# Fitting a nanobody to a thioesterase surface

A tryptophan sat on a helix in the middle of the binding site, with hydrophobic side chains and an aspartate nearby and strand edges on either side. The target was a PaaI family thioesterase from Amycolatopsis, and the binder was a 117-residue nanobody.

Target sequence: MKSVEPGVATLSLPARPEFFRPGDVLQGGCAMTLADVTCWIAILSALGPEEPAVTVNMTTAFLGAARSDLTCESSLTRTGRRTIYGTATVTDDAGRQVSHHTLTYLRPGRQPSTQPGSPERAE

Starting nanobody: QLQLVESGGGLVQAGGSLRLSCTASGSSYDMGWFRQGPGKEREFVAYIMWSNGATYYADSVKGRFTISRDNAKNTLYLQMNSLKSEDTAVYYCAALKDDGGKKKAVWGKGTRVTVSS

Predicted structure:
């Protein structure tokens, strides 16, 4: 039930041997990408599958080694007219926290029609 | 214009397997599967990254479904094993564009999967 509720998403990243190579796969970037994707899917679940969003900030605390399958749960803390703020927590298969993330997205809204002289929206 | 064409849906017995395909008219997109069951909202199933091939799954399908992609054919697959009645849904392919933080999704028209007991 918790995997797909409006404003909450849970994704798993299975550990794979090719992801444990030096310098790469289960490094911090993998956790950050999982968090961004999970939070984006939470946005789609809450606001609809065609909701545009722009990631404008992510803050990451790396709290433990990533040595197993990872699970990320993200929830939207606030959905405003212009901004969306969410959090994501990445855990290993024993439930230990691997990382924690805060994310801010901008809601640009509908793009204006292409029209000569029309100003571009600032959001 | 990016276009997505799903195929492979059908009727299958519980415990059975089915493989969905989605052919994209272009590349350089993360891709995923979503589904919408009767009377339910559209929910995430699986996602694969373009850049490194990393795969992500909803908890409800973890261990049963496998997402993969053939980059030469621009084709996304979803191998569905150990199917349950709860997996009955219209399955949608999605191409997910992240351009400098701008996130957009393009959706296919869906393919129906019915799991009978």
């Amino acid at each position: 039930m918790k995997s797909v509720e409006p404003g909450v998403a849970t994704l798993s990243l299975p550990a794979r041997p090719e992801f444990f190579r030096p310098g790469d796969v289960l490094q911090g970037g993998c956790a950050m990408t999982l968090a961004d994707v999970t939070c984006w899917i939470a946005i789609l679940s809450a606001l609809g599958p065609e909701e545009p969003a722009v990631t404008v900030n992510m803050t990451t605390a790396f709290l433990g080694a990533a040595r197993s399958d990872l699970t990320c749960e993200s929830s939207l803390t606030r959905t405003g007219r212009r901004t969306i703020y969410g959090t994501a927590t990445v855990t290993d298969d024993a439930g230990r926290q691997v990382s924690h993330h805060t994310l801010t997205y901008l809601r640009p809204g509908r793009q204006p029609s292409t029209q000569p002289g029309s100003p571009e929206r600032a959001e | 214009q990016l276009q997505l064409v799903e195929s492979g849906g059908g009727l299958v017995q519980a415990g059975g397997s089915l493989r969905l395909s989605c052919t994209a008219s272009g590349s350089s997109y993360d891709m995923g599967w979503f589904r919408q069951g009767p009377g339910k909202e559209r929910e995430f199933v699986a996602y694969i990254m373009w850049s490194n091939g990393a795969t992500y799954y909803a908890d409800s399908v973890k261990g049963r479904f496998t997402i993969s992609r053939d980059n030469a054919k621009n084709t996304l697959y979803l191998q569905m094993n150990s199917l349950k009645s709860e997996d009955t849904a219209v399955y949608y392919c999605a191409a997910l564009k992240d351009d400098g933080g701008k996130k957009k999704a393009v959706w296919g028209k869906g393919t129906r999967v019915t799991v009978s007991s």

All structures and binding outcomes here were predicted from models, with nothing measured. Each variant was made from, and compared with, the best design so far, called the reference. Residues are numbered sequentially along each chain, without an antibody numbering scheme.

## Around the central tryptophan

The first change was K103→Q. The binder's K103 formed a salt bridge with target D36, lay against W40 and Y105, and hydrogen-bonded to the target's T55 and, backbone to backbone, A53. The change was predicted to be deleterious. No reliable pose emerged, so the glutamine's contacts were unknown, though losing the positive charge beside D36 was a plausible cost.

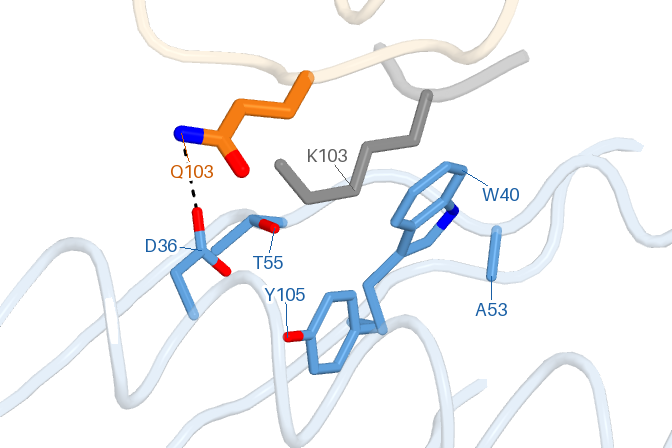
K103→Q near target D36, W40, A53, T55 and Y105, with the old side chain gray, the new one orange and target residues blue. Only one of the repeated predictions is pictured each time, with dashes for its possible hydrogen bonds; the text follows the consensus of the predictions, so the two can differ.

Next door, K104→I replaced a lysine that only grazed target W40. Computed binding went up, and the variant became the reference. Isoleucine also just grazed W40, while the pose shifted and binder K103 left target Y105. These contacts did not explain the gain.

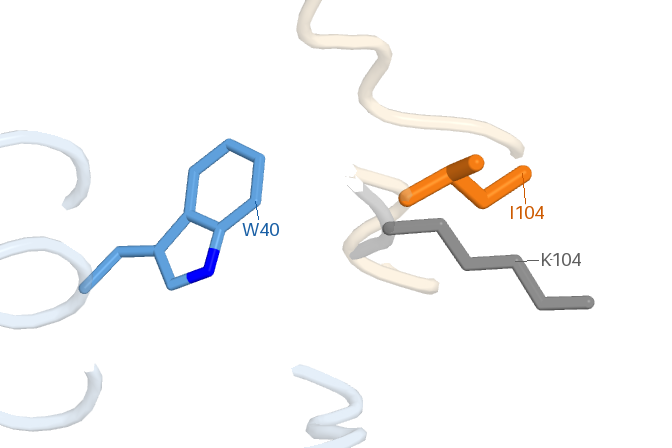
K104→I beside target W40.

L96→I altered a leucine that rested against target W40. The modelled interface improved, and the change was kept. Isoleucine still met W40, but the pose moved again and binder K103 lost its packing against target A53. The differently branched side chain may have let the nanobody settle more comfortably around the ring.

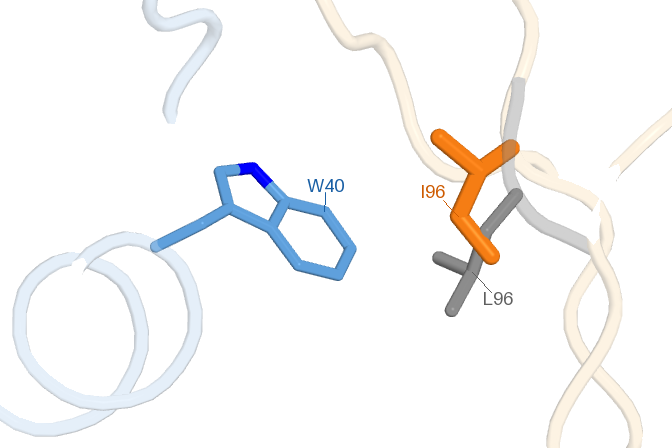
L96→I beside target W40.

## The helix face and its neighbouring loop

Y47→V put a small, branched residue in place of a tyrosine that packed against target V37. It was predicted to be severely damaging. Valine hardly reached V37, and binder M49 came away from target T33, suggesting that the tyrosine's reach helped seat the binder along this helix.

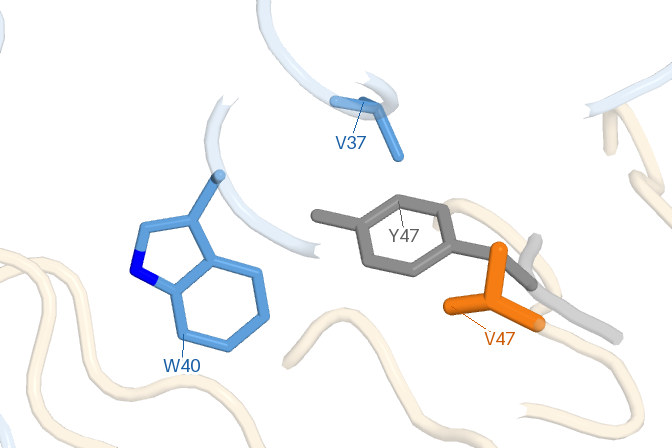
Y47→V with target V37 and W40.

The binder's own T55 lightly brushed target S12, L13 and P14. With T55→I, computed binding went down. Isoleucine skimmed the same residues plus R16, and the backbone hydrogen bond between binder K103 and target A53 disappeared. A purely hydrophobic side chain probably made a poor neighbour for the arginine.

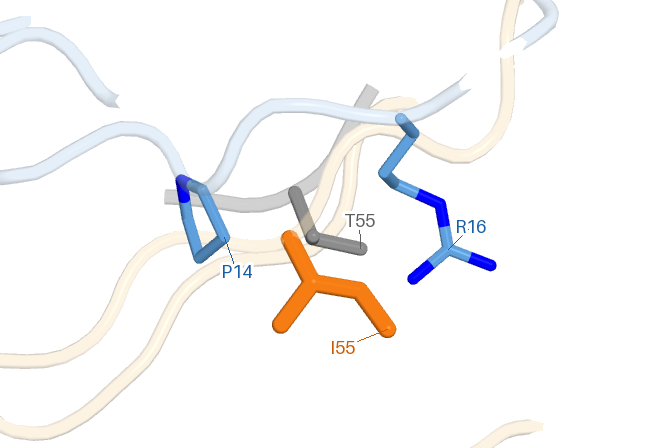
Binder change T55→I with target P14 and R16.

A54→G removed a methyl group that sat against target F19. The modelled interface deteriorated. Glycine made only glancing contact with target L13 and F19, and hydrogen bonds from binder K103 to target A53 and binder W107 to target P49 were lost. Even this small piece of packing seemed useful, although glycine's flexibility could also have contributed.

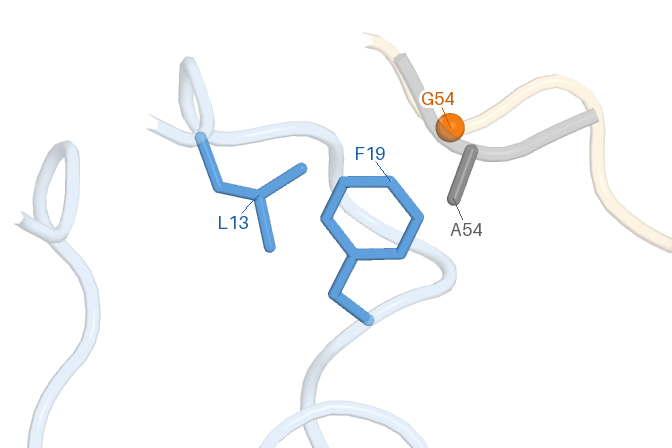
A54→G with target L13 and F19.

## Beside the target's V54

K102→L exchanged a lysine lying against target V54 for a leucine. This was predicted to be beneficial and was carried forward. Leucine kept V54 and also reached target P108, while binder Y47 gained contact with target W40 and binder I104 with target P52. A patch of valine and proline offers a charge little to pair with, which likely favored the hydrocarbon side chain.

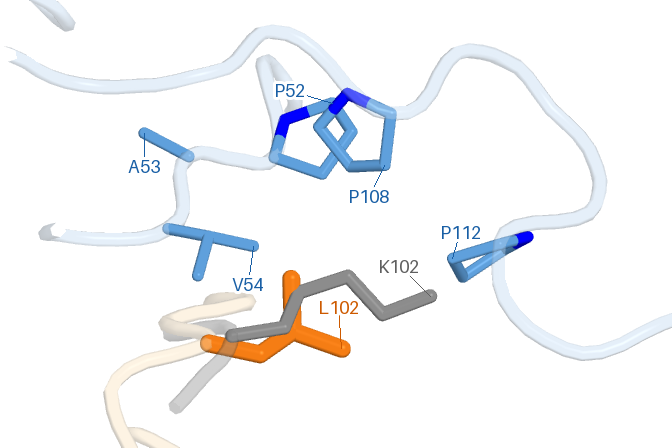
K102→L among target P52, A53, V54, P108 and P112.

L102→D then replaced that leucine, which spanned target V54 and P108. Computed binding fell sharply. Aspartate still touched V54 but lost P108, and binder I104 parted from target P52. Stripping water from a short, charged side chain is expensive, and this nonpolar patch presumably gave little in return.

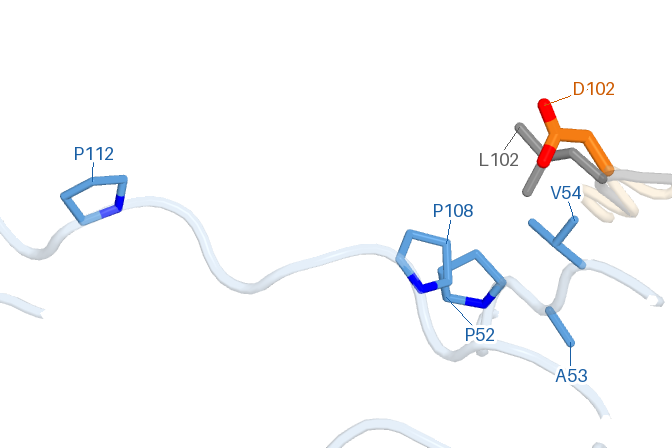
L102→D among target P52, A53, V54, P108 and P112.

## From the target's R16 to T33 and V37

In the reference, binder T55 by now made a hydrogen bond to target R16. The change T55→E was predicted to be advantageous and joined the reference. Glutamate formed a salt bridge with R16; elsewhere, binder Y56 picked up target V37 and binder K62 let go of target S12. A polar residue appeared to suit this spot, though the charge pair could not be separated from the repacking as a cause.

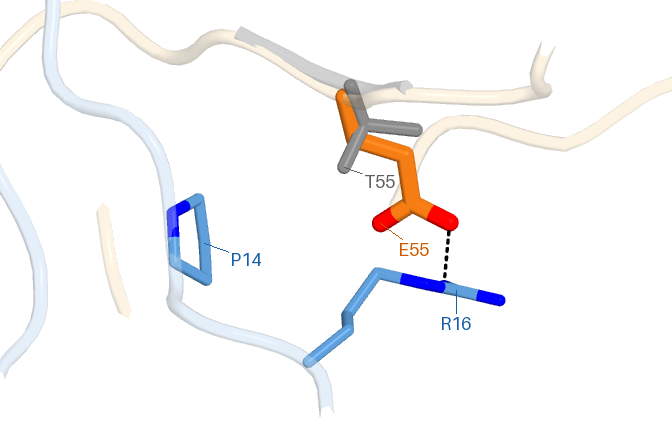
Binder change T55→E with target P14 and R16.

M49→L swapped out a methionine that leaned on target T33. The modelled interface improved, so the leucine stayed. It touched the same threonine, leaving no obvious explanation in the contacts. Possibly the less flexible leucine gave up less freedom in making that contact.

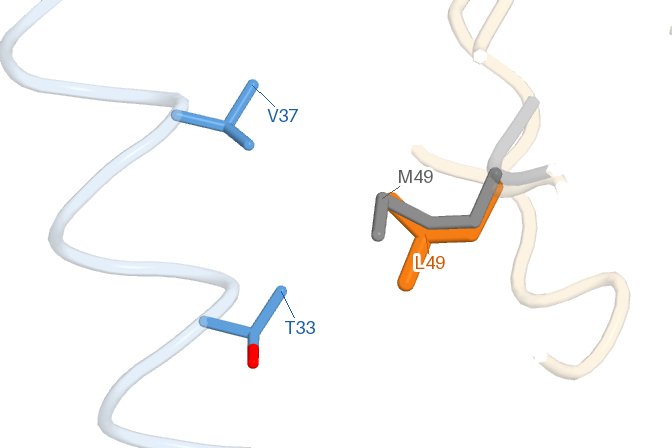
M49→L with target T33 and V37.

At the same position, L49→Q substituted a polar amide for the leucine against target T33. Computed binding went down. Glutamine scarcely met T33, and binder Y56 lost target V37. Together, the three residues tried here suggested a preference for compact hydrophobic packing.

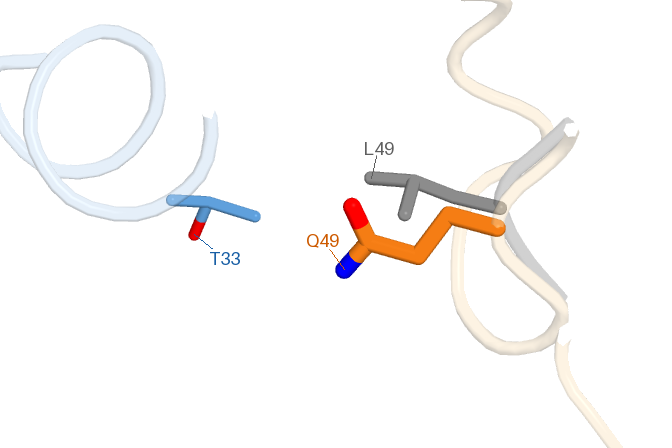
L49→Q beside target T33.

Y47→P returned to the tyrosine resting on target V37. The modelled interface deteriorated badly. Proline made only faint contact with V37, and the binder lost L49 against target T33, Y56 against target V37, and the backbone hydrogen bond from G101 to target T55. Binder L102 regained target P108, evidently too little to compensate. Like valine, proline lacked the tyrosine's reach, and it may also have strained the backbone.

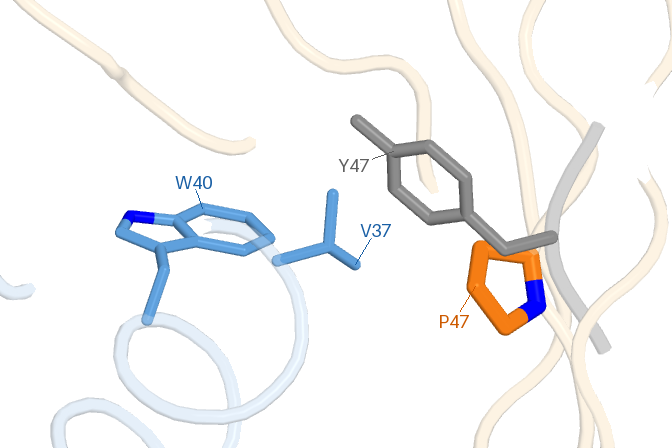
Y47→P with target V37 and W40.

## The target's W40 and the adjacent strand

A105→W introduced a large ring system where an alanine had nestled against target W40. It was predicted to be strongly deleterious. The new tryptophan touched both W40 and target L44, but binder G101 and W107 lost their hydrogen bonds to target T55 and P49, and binder L102 left target V54. The extra bulk probably pushed the surrounding loop out of position.

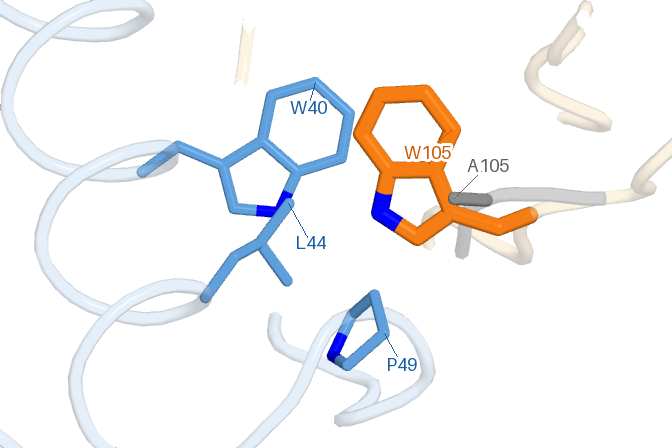
A105→W with target W40, L44 and P49.

I96→F enlarged another residue in contact with target W40. This was predicted to be neutral, and the reference kept isoleucine. Phenylalanine also lay on W40, and binder K103 gained a hydrogen bond to target T55, while binder F34 lost target L44 and binder A105 lost W40. The gain and losses may have roughly cancelled.

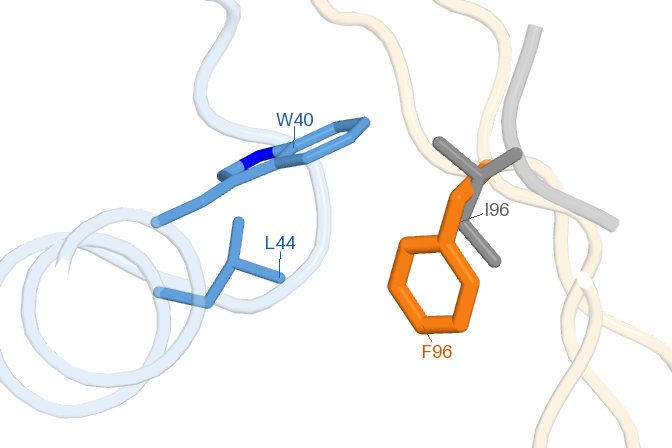
I96→F with target W40 and L44.

G101→M added a side chain to a glycine whose backbone hydrogen-bonded to that of target T55. Computed binding stayed about level, and glycine was retained. Methionine merely brushed target V54, and the hydrogen bond was gone, which suggested that this bond was dispensable.

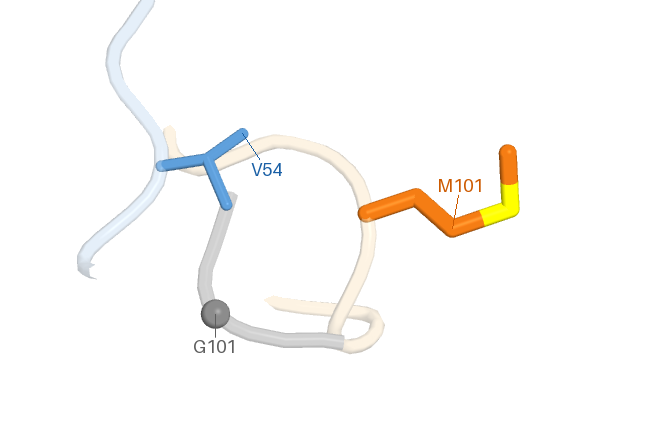
G101→M near target V54, with the old binder laid onto the new pose.

## Across the site at V37, R16 and the strand edge

Y47→F removed just the hydroxyl from the tyrosine on target V37. The change was predicted to be damaging, though less so than valine or proline. The ring now packed against target W40 instead. Binder L49 lost target T33, A105 lost target W40 and G101 lost its backbone bond, while binder K62 and L102 gained target S12 and P108, respectively. The ring seemed to do part of tyrosine's job, with the hydroxyl perhaps helping to position it.

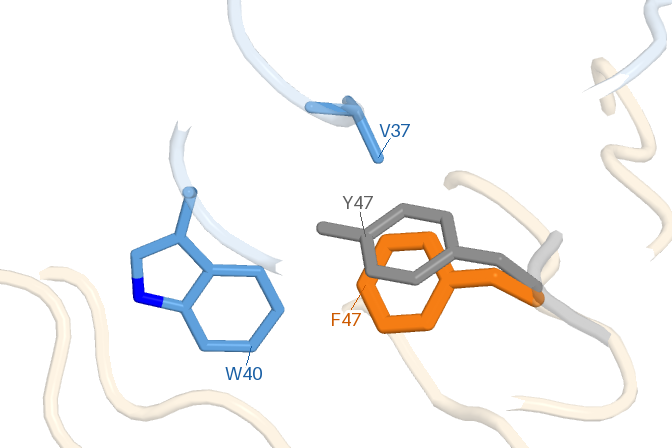
Y47→F with target V37 and W40.

E55→S replaced the glutamate that was salt-bridged to target R16. It was predicted to be tolerated, with no clear gain, so glutamate remained. Serine had no salt bridge and only skimmed target S12, L13 and P14. The charge pair therefore looked optional, and the contacts left unclear why serine matched a residue that had outperformed threonine.

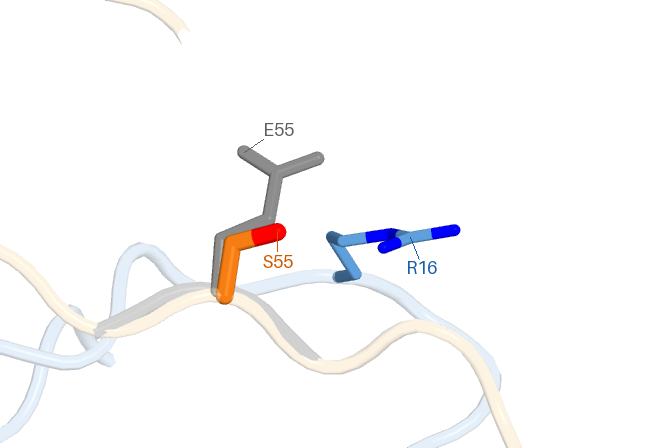
E55→S beside target R16.

G101→Q placed a polar side chain on the glycine that paired with the backbone of target T55. The modelled interface was about as good as before, and the reference stood. Glutamine lightly touched target A53, V54 and T55 without the backbone bond. As with methionine, the side chain probably engaged too little of the target to matter.

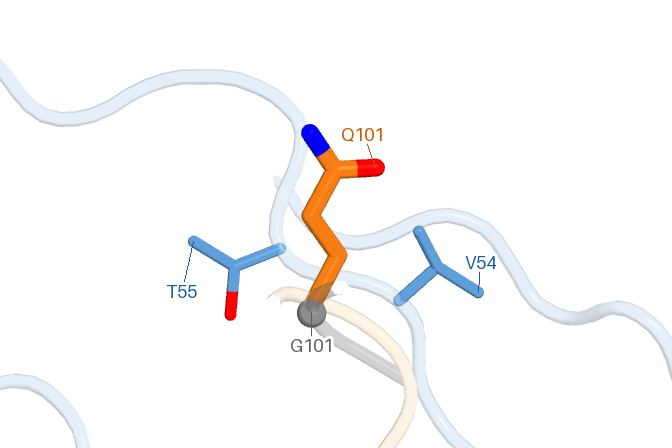
G101→Q with target V54 and T55.

## The whole interface

The best design carried M49→L/T55→E/L96→I/K102→L/K104→I. Its predicted binding was far better than that of the starting nanobody, and its interface was modelled with confidence.

Final nanobody: QLQLVESGGGLVQAGGSLRLSCTASGSSYDMGWFRQGPGKEREFVAYILWSNGAEYYADSVKGRFTISRDNAKNTLYLQMNSLKSEDTAVYYCAAIKDDGGLKIAVWGKGTRVTVSS

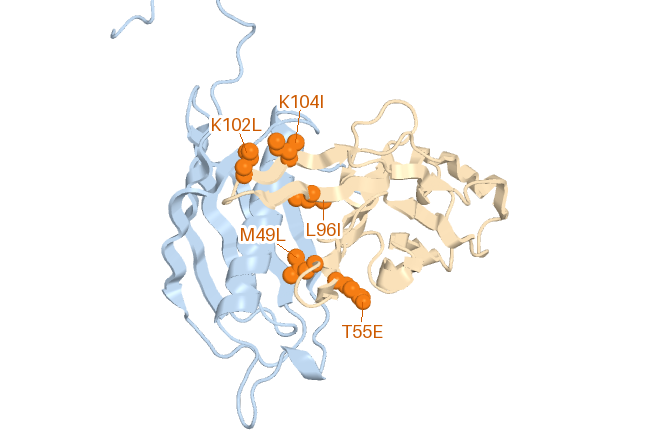
The final complex, with the target pale blue, the binder pale orange and side chains that differ from the start as orange spheres.

The predictions favored a closely fitted hydrophobic surface along the target's helix: tyrosine at binder position 47 against V37, leucine at 49 against T33, and isoleucine or phenylalanine at 96 with a small alanine at 105 against W40. On the flanks, they favored alanine at 54 against target F19, leucine at 102 on the patch around target V54, and isoleucine at 104 near target P52. Binder F34, F44 and Y56 added aromatic packing, and Y57, D59 and W107 added hydrogen bonds, but none of these was varied.

Among the charges tested, the models most clearly supported binder K103 opposite target D36. Position 55, near target R16, did equally well with glutamate or serine, and position 101 accepted glycine, methionine or glutamine. The changes to avoid, by these predictions, were trimming Y47, removing the methyl at 54, placing glutamine at 49 or 103, isoleucine at 55 or a charge at 102, and crowding the target's tryptophan with a bulky residue at 105.